Mutating a minibinder against an Aliidiomarina lipoprotein domain

The target is an ABC-type transport auxiliary lipoprotein component domain-containing protein from Aliidiomarina.

Target sequence: MRRLLAVCFSGLLLAGCATSPQMPETVQINLPLRLSSPTQHLPLIQLQVQDQRGQSHVLRVEHNQDHAEFATTNVPLATLISEELAKHWRISSQSPLQLTLYIEDALIRVQHVNQEYQTSQTIRLRLQGQHRNHTITRRYQTVITGAPLRTADYERWQRSFNQGLTDTIQQLLDDPELQQWLRQQSQ

Starting minibinder: MFYILTIRLDGDLDADEQRRLDELLAEFEPASRDGDLTAAVLAEFAERVRAVGGGRVSVEPRFRRQ

This is the structural model for those sequences.
Amino acid sequence: MRRLLAVCFSGLLLAGCATSPQMPETVQINLPLRLSSPTQHLPLIQLQVQDQRGQSHVLRVEHNQDHAEFATTNVPLATLISEELAKHWRISSQSPLQLTLYIEDALIRVQHVNQEYQTSQTIRLRLQGQHRNHTITRRYQTVITGAPLRTADYERWQRSFNQGLTDTIQQLLDDPELQQWLRQQSQ
Amino acid sequence: MFYILTIRLDGDLDADEQRRLDELLAEFEPASRDGDLTAAVLAEFAERVRAVGGGRVSVEPRFRRQ
């Protein structure tokens, strides 16, 4: 009886230890943006961030023609971006200077083809500024591809999404054309 | 290895310019998967993308390990 219990217990442990990594329900967003120059010479900004994506997920894994998995962000992406920009700009709902940021695309797409996971990633943002009769339109896009992987690596794909989004927002914050236009509105 | 194009655009492209940009970006993805991208080839893609907008498009090509 002791020998049978020991064998069953050992067999149960071996059988129960194998689990595969799973797609996360949400992508955790962390945007390690570089500190910008002081904004004391920039005007107050009325900021709006609008999500214009057709779908809210940011990670799509297509295992085959019939099966795909999707993950969204843990907080609405427009909210996350708005909060990050508010750390770099002086925001006021009363400002006549209006900036609207449109999220047009924000996706890492992974396809399992020929026993390999292939990635493509696009982040596309459009900024419209208006102050009185002056307007600006700027667009920021990052396209990323990576070497194929033979095994799923959901953490790598999440890090890649975070880095691509960070890079695109950093391009916006460091845009000398936008900075010049904003300074002109404060005069 | 990741192959990256970061693009800034002043204003909008017209329909023909947008089509040319989309075609160039569509070339980028297969080339990166075939493993034939070198720094010189990536720089050539970046120059072709810059040419689409007549100076309204700036492009930063990069490689990144992760």

All structures and outcomes here are computed predictions, not laboratory measurements.

What does I4V+L5E do to the binder's first strand, where I4 rests against the target's I144 and L5 pairs its backbone with the target's V143? Against the starting design, the first baseline, this mutant is strongly disfavored by the calculation. It cannot be placed reliably on the target. A smaller side chain at 4 or a charge near nonpolar V143 could unsettle the pairing, but the two effects cannot be separated.

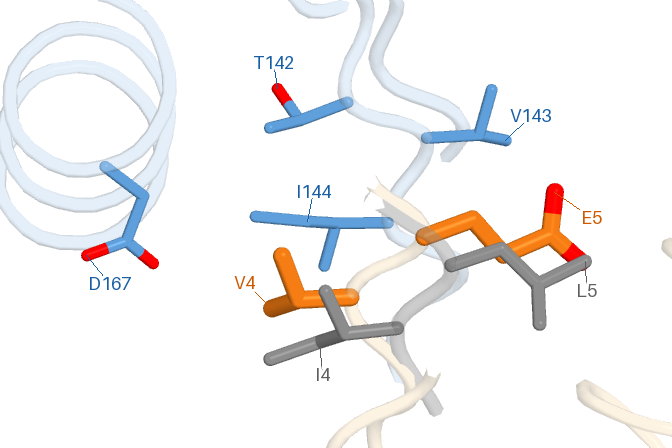
I4V+L5E near the target's T142, V143, I144 and D167, with old side chains gray, new ones orange and target residues blue. These views use one predicted model apiece and draw its polar contacts as dashes; only those that persist from model to model count as bonds in the text.

How does R8K fare, given that the binder's R8 lies against the target's Y140, Q171 and D175 and hydrogen-bonds to Q171? The calculation strongly disfavors it and finds no dependable arrangement of the complex. Lysine keeps the charge but lacks arginine's flat, hydrogen-bonding tip, so positive charge alone is apparently not what this site needs.

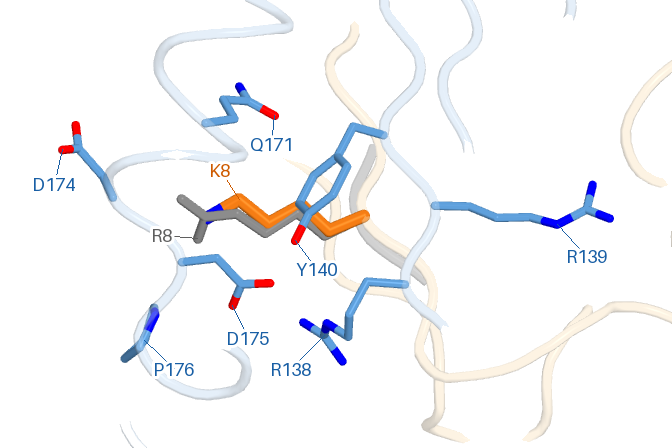
R8K beside the target's Y140, Q171, D174 and D175.

What about D10E+D12F, which replaces binder aspartates that form salt bridges with the target's R138 and R139, respectively? The pair is heavily disfavored, and the binder's position becomes uncertain. Glutamate moves one charge outward and phenylalanine removes the other, though neither can be blamed individually.

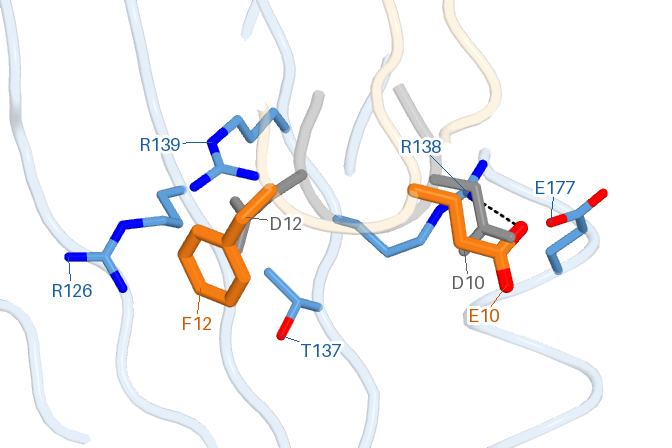
D10E+D12F with the target's T137, R138 and R139.

What happens with L5M, at the binder residue whose backbone pairs with the target's V143? It is disfavored by the calculation. The pairing survives and the binder's D22 gains a salt bridge with the target's R124, but the binder's M1 loses its backbone bond to A147, and its F2 leaves R156 and S160. Branched leucine may steady the start of the strand better than flexible methionine.

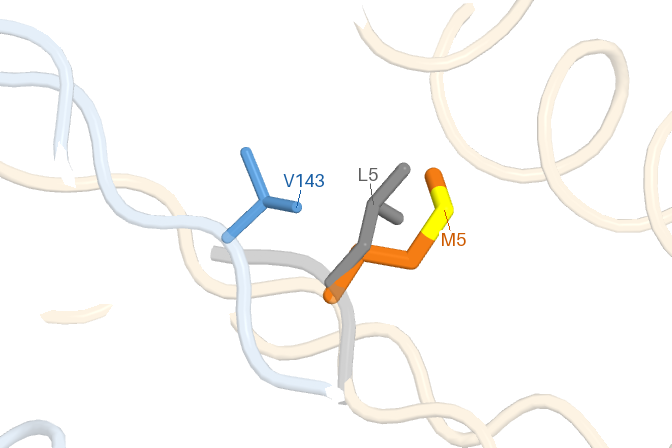
L5M next to the target's V143.

And S32G, in the binder's first helix, where serine hydrogen-bonds to the target's T145? The calculation strongly favors this mutant, which becomes the baseline. Glycine only grazes the target's T145, G146 and A147, but the binder's Y3 now lies against T145, the backbone of its E29 bonds to T145, and its R8 reaches the backbone of D174. Removing the side chain probably lets the helix settle against the target's strand, which seems worth more than serine's hydrogen bond.

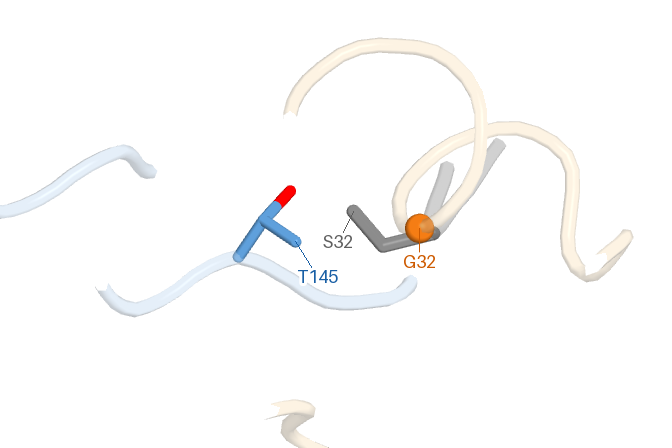
S32G beside the target's T145.

What comes of R8I, when the binder's arginine touches the target's Y140 and D175 and hydrogen-bonds to Q171 and D174? The mutant is disfavored relative to the new baseline. Isoleucine keeps only the Y140 contact, and the binder's T6 loses touch with the target's T142. The missing hydrogen bonds are a plausible cost in this design.

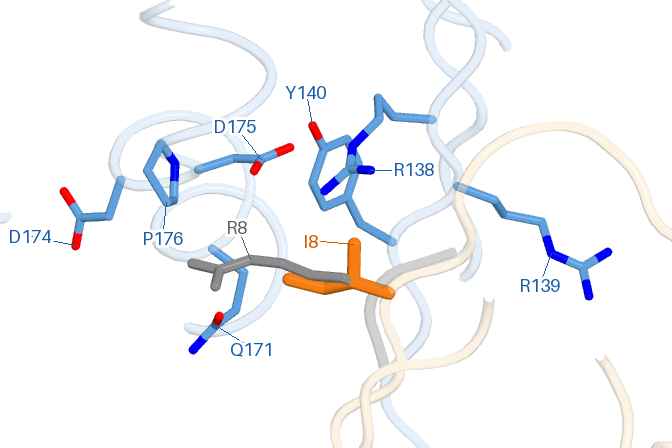
R8I among the target's Y140, Q171, D174 and D175.

How does L9I+Q66W compare, with the binder's L9 paired with and leaning on the target's R139, and its terminal Q66 bonded to the backbone of A147? This mutant is favored by the calculation, and both mutations carry forward. I9 keeps leucine's contacts, W66 rests against the target's S160, and the binder's E29 gains a hydrogen bond to S120. Isoleucine suits strands and tryptophan offers a broad surface, so either or both may help.

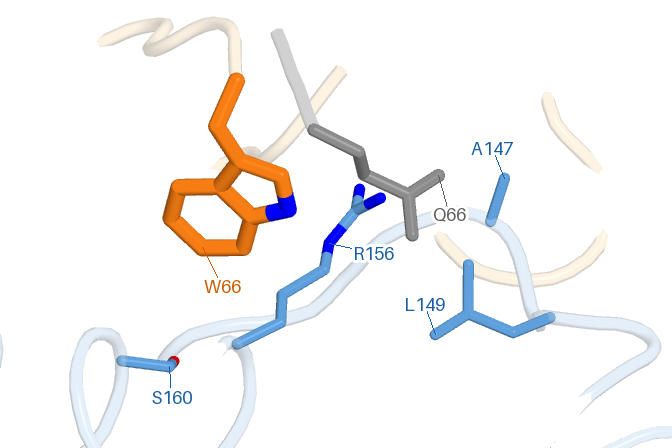
Q66W near the target's A147, L149, R156 and S160.

What is the effect of F28W, at a binder helix position that covers the target's V143 and T145? The calculation disfavors it. Tryptophan keeps both contacts and adds I144, while the binder's R64 loses a hydrogen bond to the target's Q163. The larger ring may shift the binder slightly, although the contacts give no clear explanation.

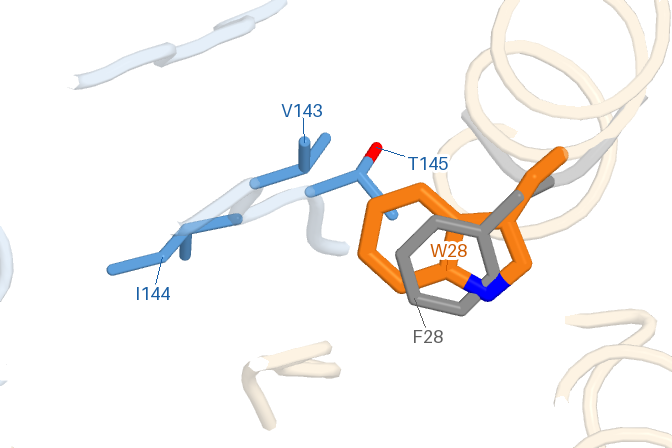
F28W against the target's V143, I144 and T145.

What follows from D12S, in the binder loop where aspartate forms a salt bridge with the target's R139? The calculation is essentially indifferent, so the baseline stays. Serine hydrogen-bonds to R139 instead, suggesting that a negative charge is optional here.

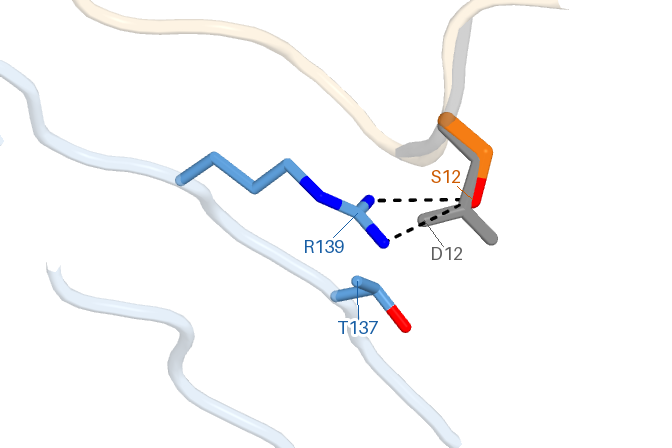
D12S near the target's T137 and R139.

What does I7N do, given that the binder's I7 meets the target's Q141 through both backbone and side chain? It is disfavored. Asparagine retains both contacts and the binder's D22 gains a salt bridge with R124, but the backbone of its G11 loses a bond to R139. Asparagine is a poorer strand former than isoleucine, which may matter more than its immediate contacts.

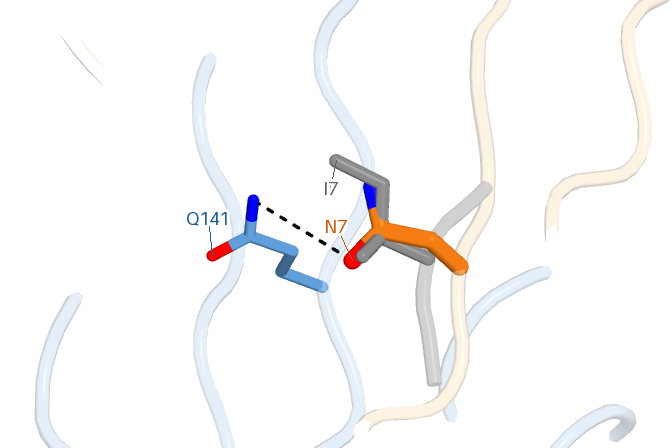
I7N beside the target's Q141.

How about F2L, near the start of the binder's first strand, where phenylalanine touches the target's I144 and R156? Favored by the calculation, this mutant becomes the baseline. Leucine keeps only I144, and the binder's W66 leaves S160, but its M1 and G32 both gain backbone hydrogen bonds with the target's A147. The smaller side chain probably lets this end of the binder close in.

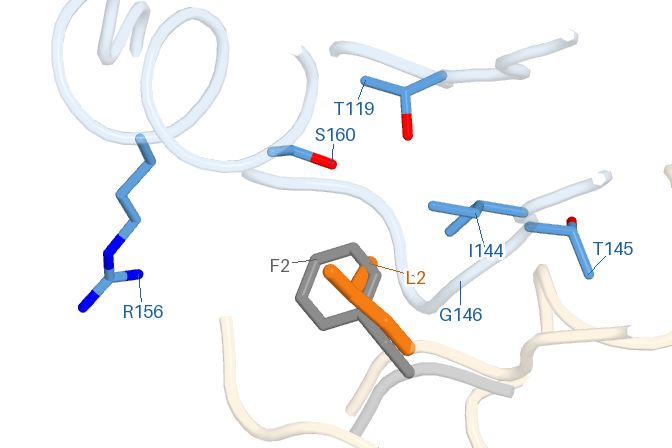
F2L with the target's I144, G146, R156 and S160.

What happens with E29R, where the binder's helix glutamate lies against the target's S120 and bonds through its backbone to T145? The calculation disfavors the swap. Arginine only brushes the target's Q118 and T145, the binder's G32 loses its bond with A147, and its R33 leaves Q118. The longer, oppositely charged side chain seems to disturb the seating of the helix.

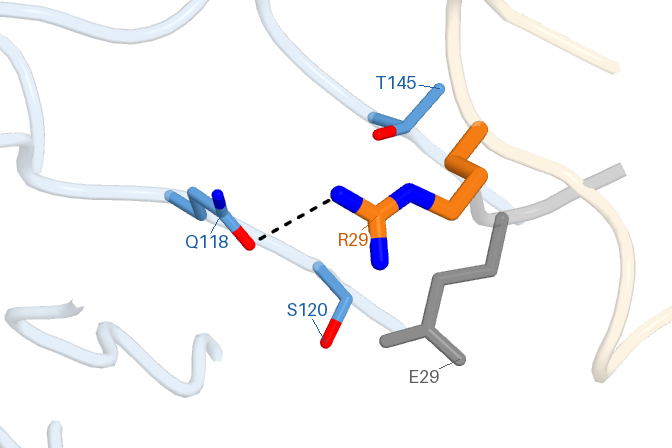
E29R near the target's Q118, S120 and T145.

Where does T6N+R33A land, with the binder's T6 touching the target's T142 and Q171, and its R33 touching Q118? It is neither favored nor disfavored, and is not kept. N6 hydrogen-bonds to T142 and stays against Q171, while A33 still reaches Q118. The backbone of the binder's I7 gains a bond to Q171 as its R8 loses one, so the changes may cancel.

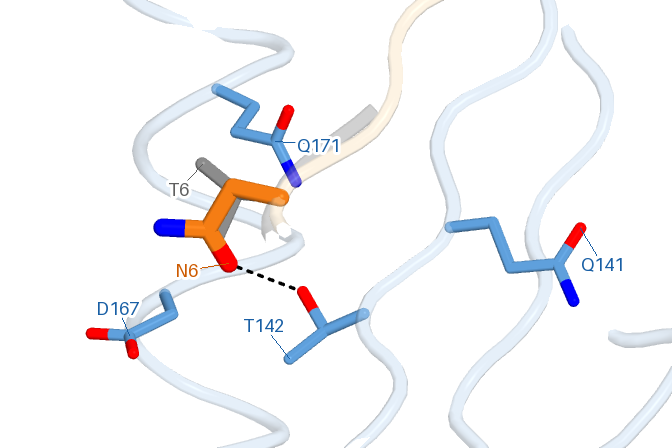
T6N, from the mutant T6N+R33A, with the target's T142 and Q171.

And T6N alone, replacing the same binder threonine between the target's T142 and Q171? Again the calculation has no real preference. N6 makes the same contacts as in the double mutant, and the binder's D12 switches its salt bridge from the target's R139 to R126. The matching outcomes suggest that R33A has little effect of its own.

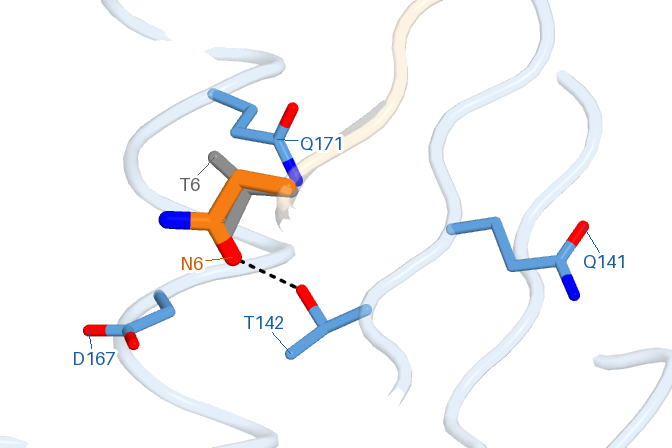
T6N with the target's Q141, T142, D167 and Q171.

How does R8I fare on the present baseline, where the binder's arginine still engages the target's Y140, Q171, D174 and D175? This time it comes out about level, and R8 stays. Isoleucine touches both Y140 and Q171, while the binder's D12 gains a salt bridge with R126 and its Q18 a hydrogen bond to R139. The value of arginine's bonds apparently depends on the rest of the design, and the contacts do not fully explain why.

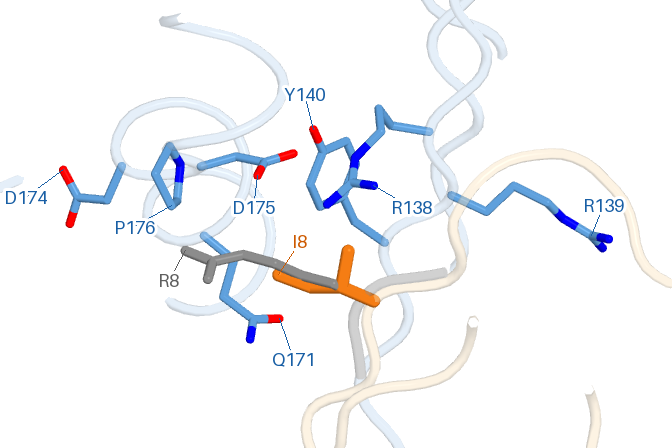
R8I with the target's Y140, Q171, D174 and D175.

What does D12W make of the binder's salt bridge with the target's R139? The calculation neither favors nor disfavors it. Tryptophan lies against the target's R126 and T137 instead, and the binder's Q18 bonds to R139. Since serine is tolerated too, position 12 looks permissive. That casts suspicion on D10E in the earlier D10E+D12F mutant, although D10E is never tested alone.

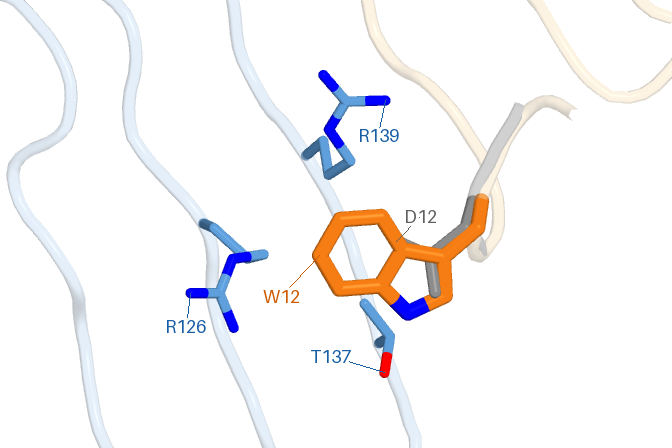
D12W near the target's R126, T137 and R139.

What about T6I, at the binder threonine that touches the target's T142 and Q171? The calculation sees little difference, and the baseline is unchanged. Isoleucine keeps Q171 and trades T142 for D167. With asparagine also accepted, this position seems to take polar and nonpolar side chains of moderate size alike.

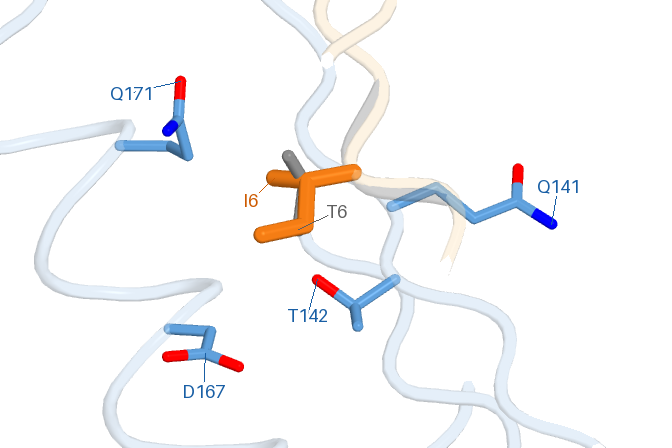
T6I among the target's T142, D167 and Q171.

The best design overall carries F2L+L9I+S32G+Q66W. The calculation strongly favors it over the start and predicts its interface with confidence.

Final minibinder: MLYILTIRIDGDLDADEQRRLDELLAEFEPAGRDGDLTAAVLAEFAERVRAVGGGRVSVEPRFRRW

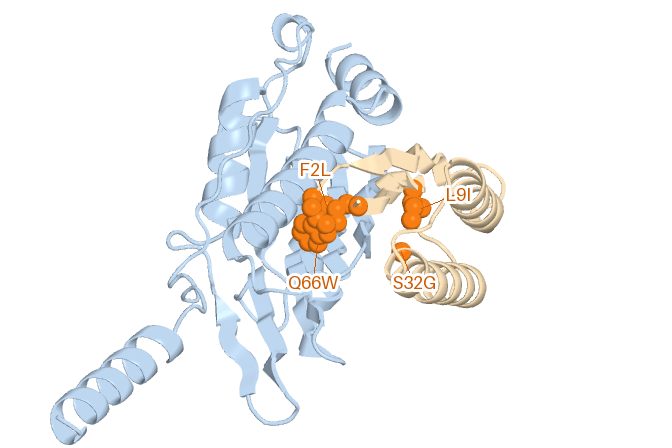
The final complex, with the target pale blue, the binder pale orange and side chains that differ from the start as orange spheres.

What, then, does this target want from a binder? The predictions favor a strand running alongside the target's T137 to A147, held by backbone hydrogen bonds from binder positions 1, 3, 5, 7, 9 and 11. They prefer leucine to phenylalanine at 2, leucine to methionine at 5, and isoleucine to asparagine at 7. The best design also has I4 against the target's I144 and D10 paired with R138, though neither is tested singly. Arginine is the safest choice at 8, by the target's Y140 and Q171, where lysine fares badly and isoleucine depends on context.

In the binder's helix, the predictions favor a close approach to the target's strand: L25 and F28 over V143, E29 by S120 and T145, and above all glycine at 32, next to A147. On the binder's second strand, E60, R62 and R64 meet the target's Q171, D167 and Q163. In the final model, the binder's W66 nestles among the target's T119, L149, R156 and W157, though it shares its credit with I9.

Binder positions 6, 12 and probably 33 leave room for variation. The predictions advise against I4V+L5E and D10E+D12F, and against extra bulk at 2, 28 or 32 or arginine at 29, where a close backbone fit appears to count for more than added side-chain contact.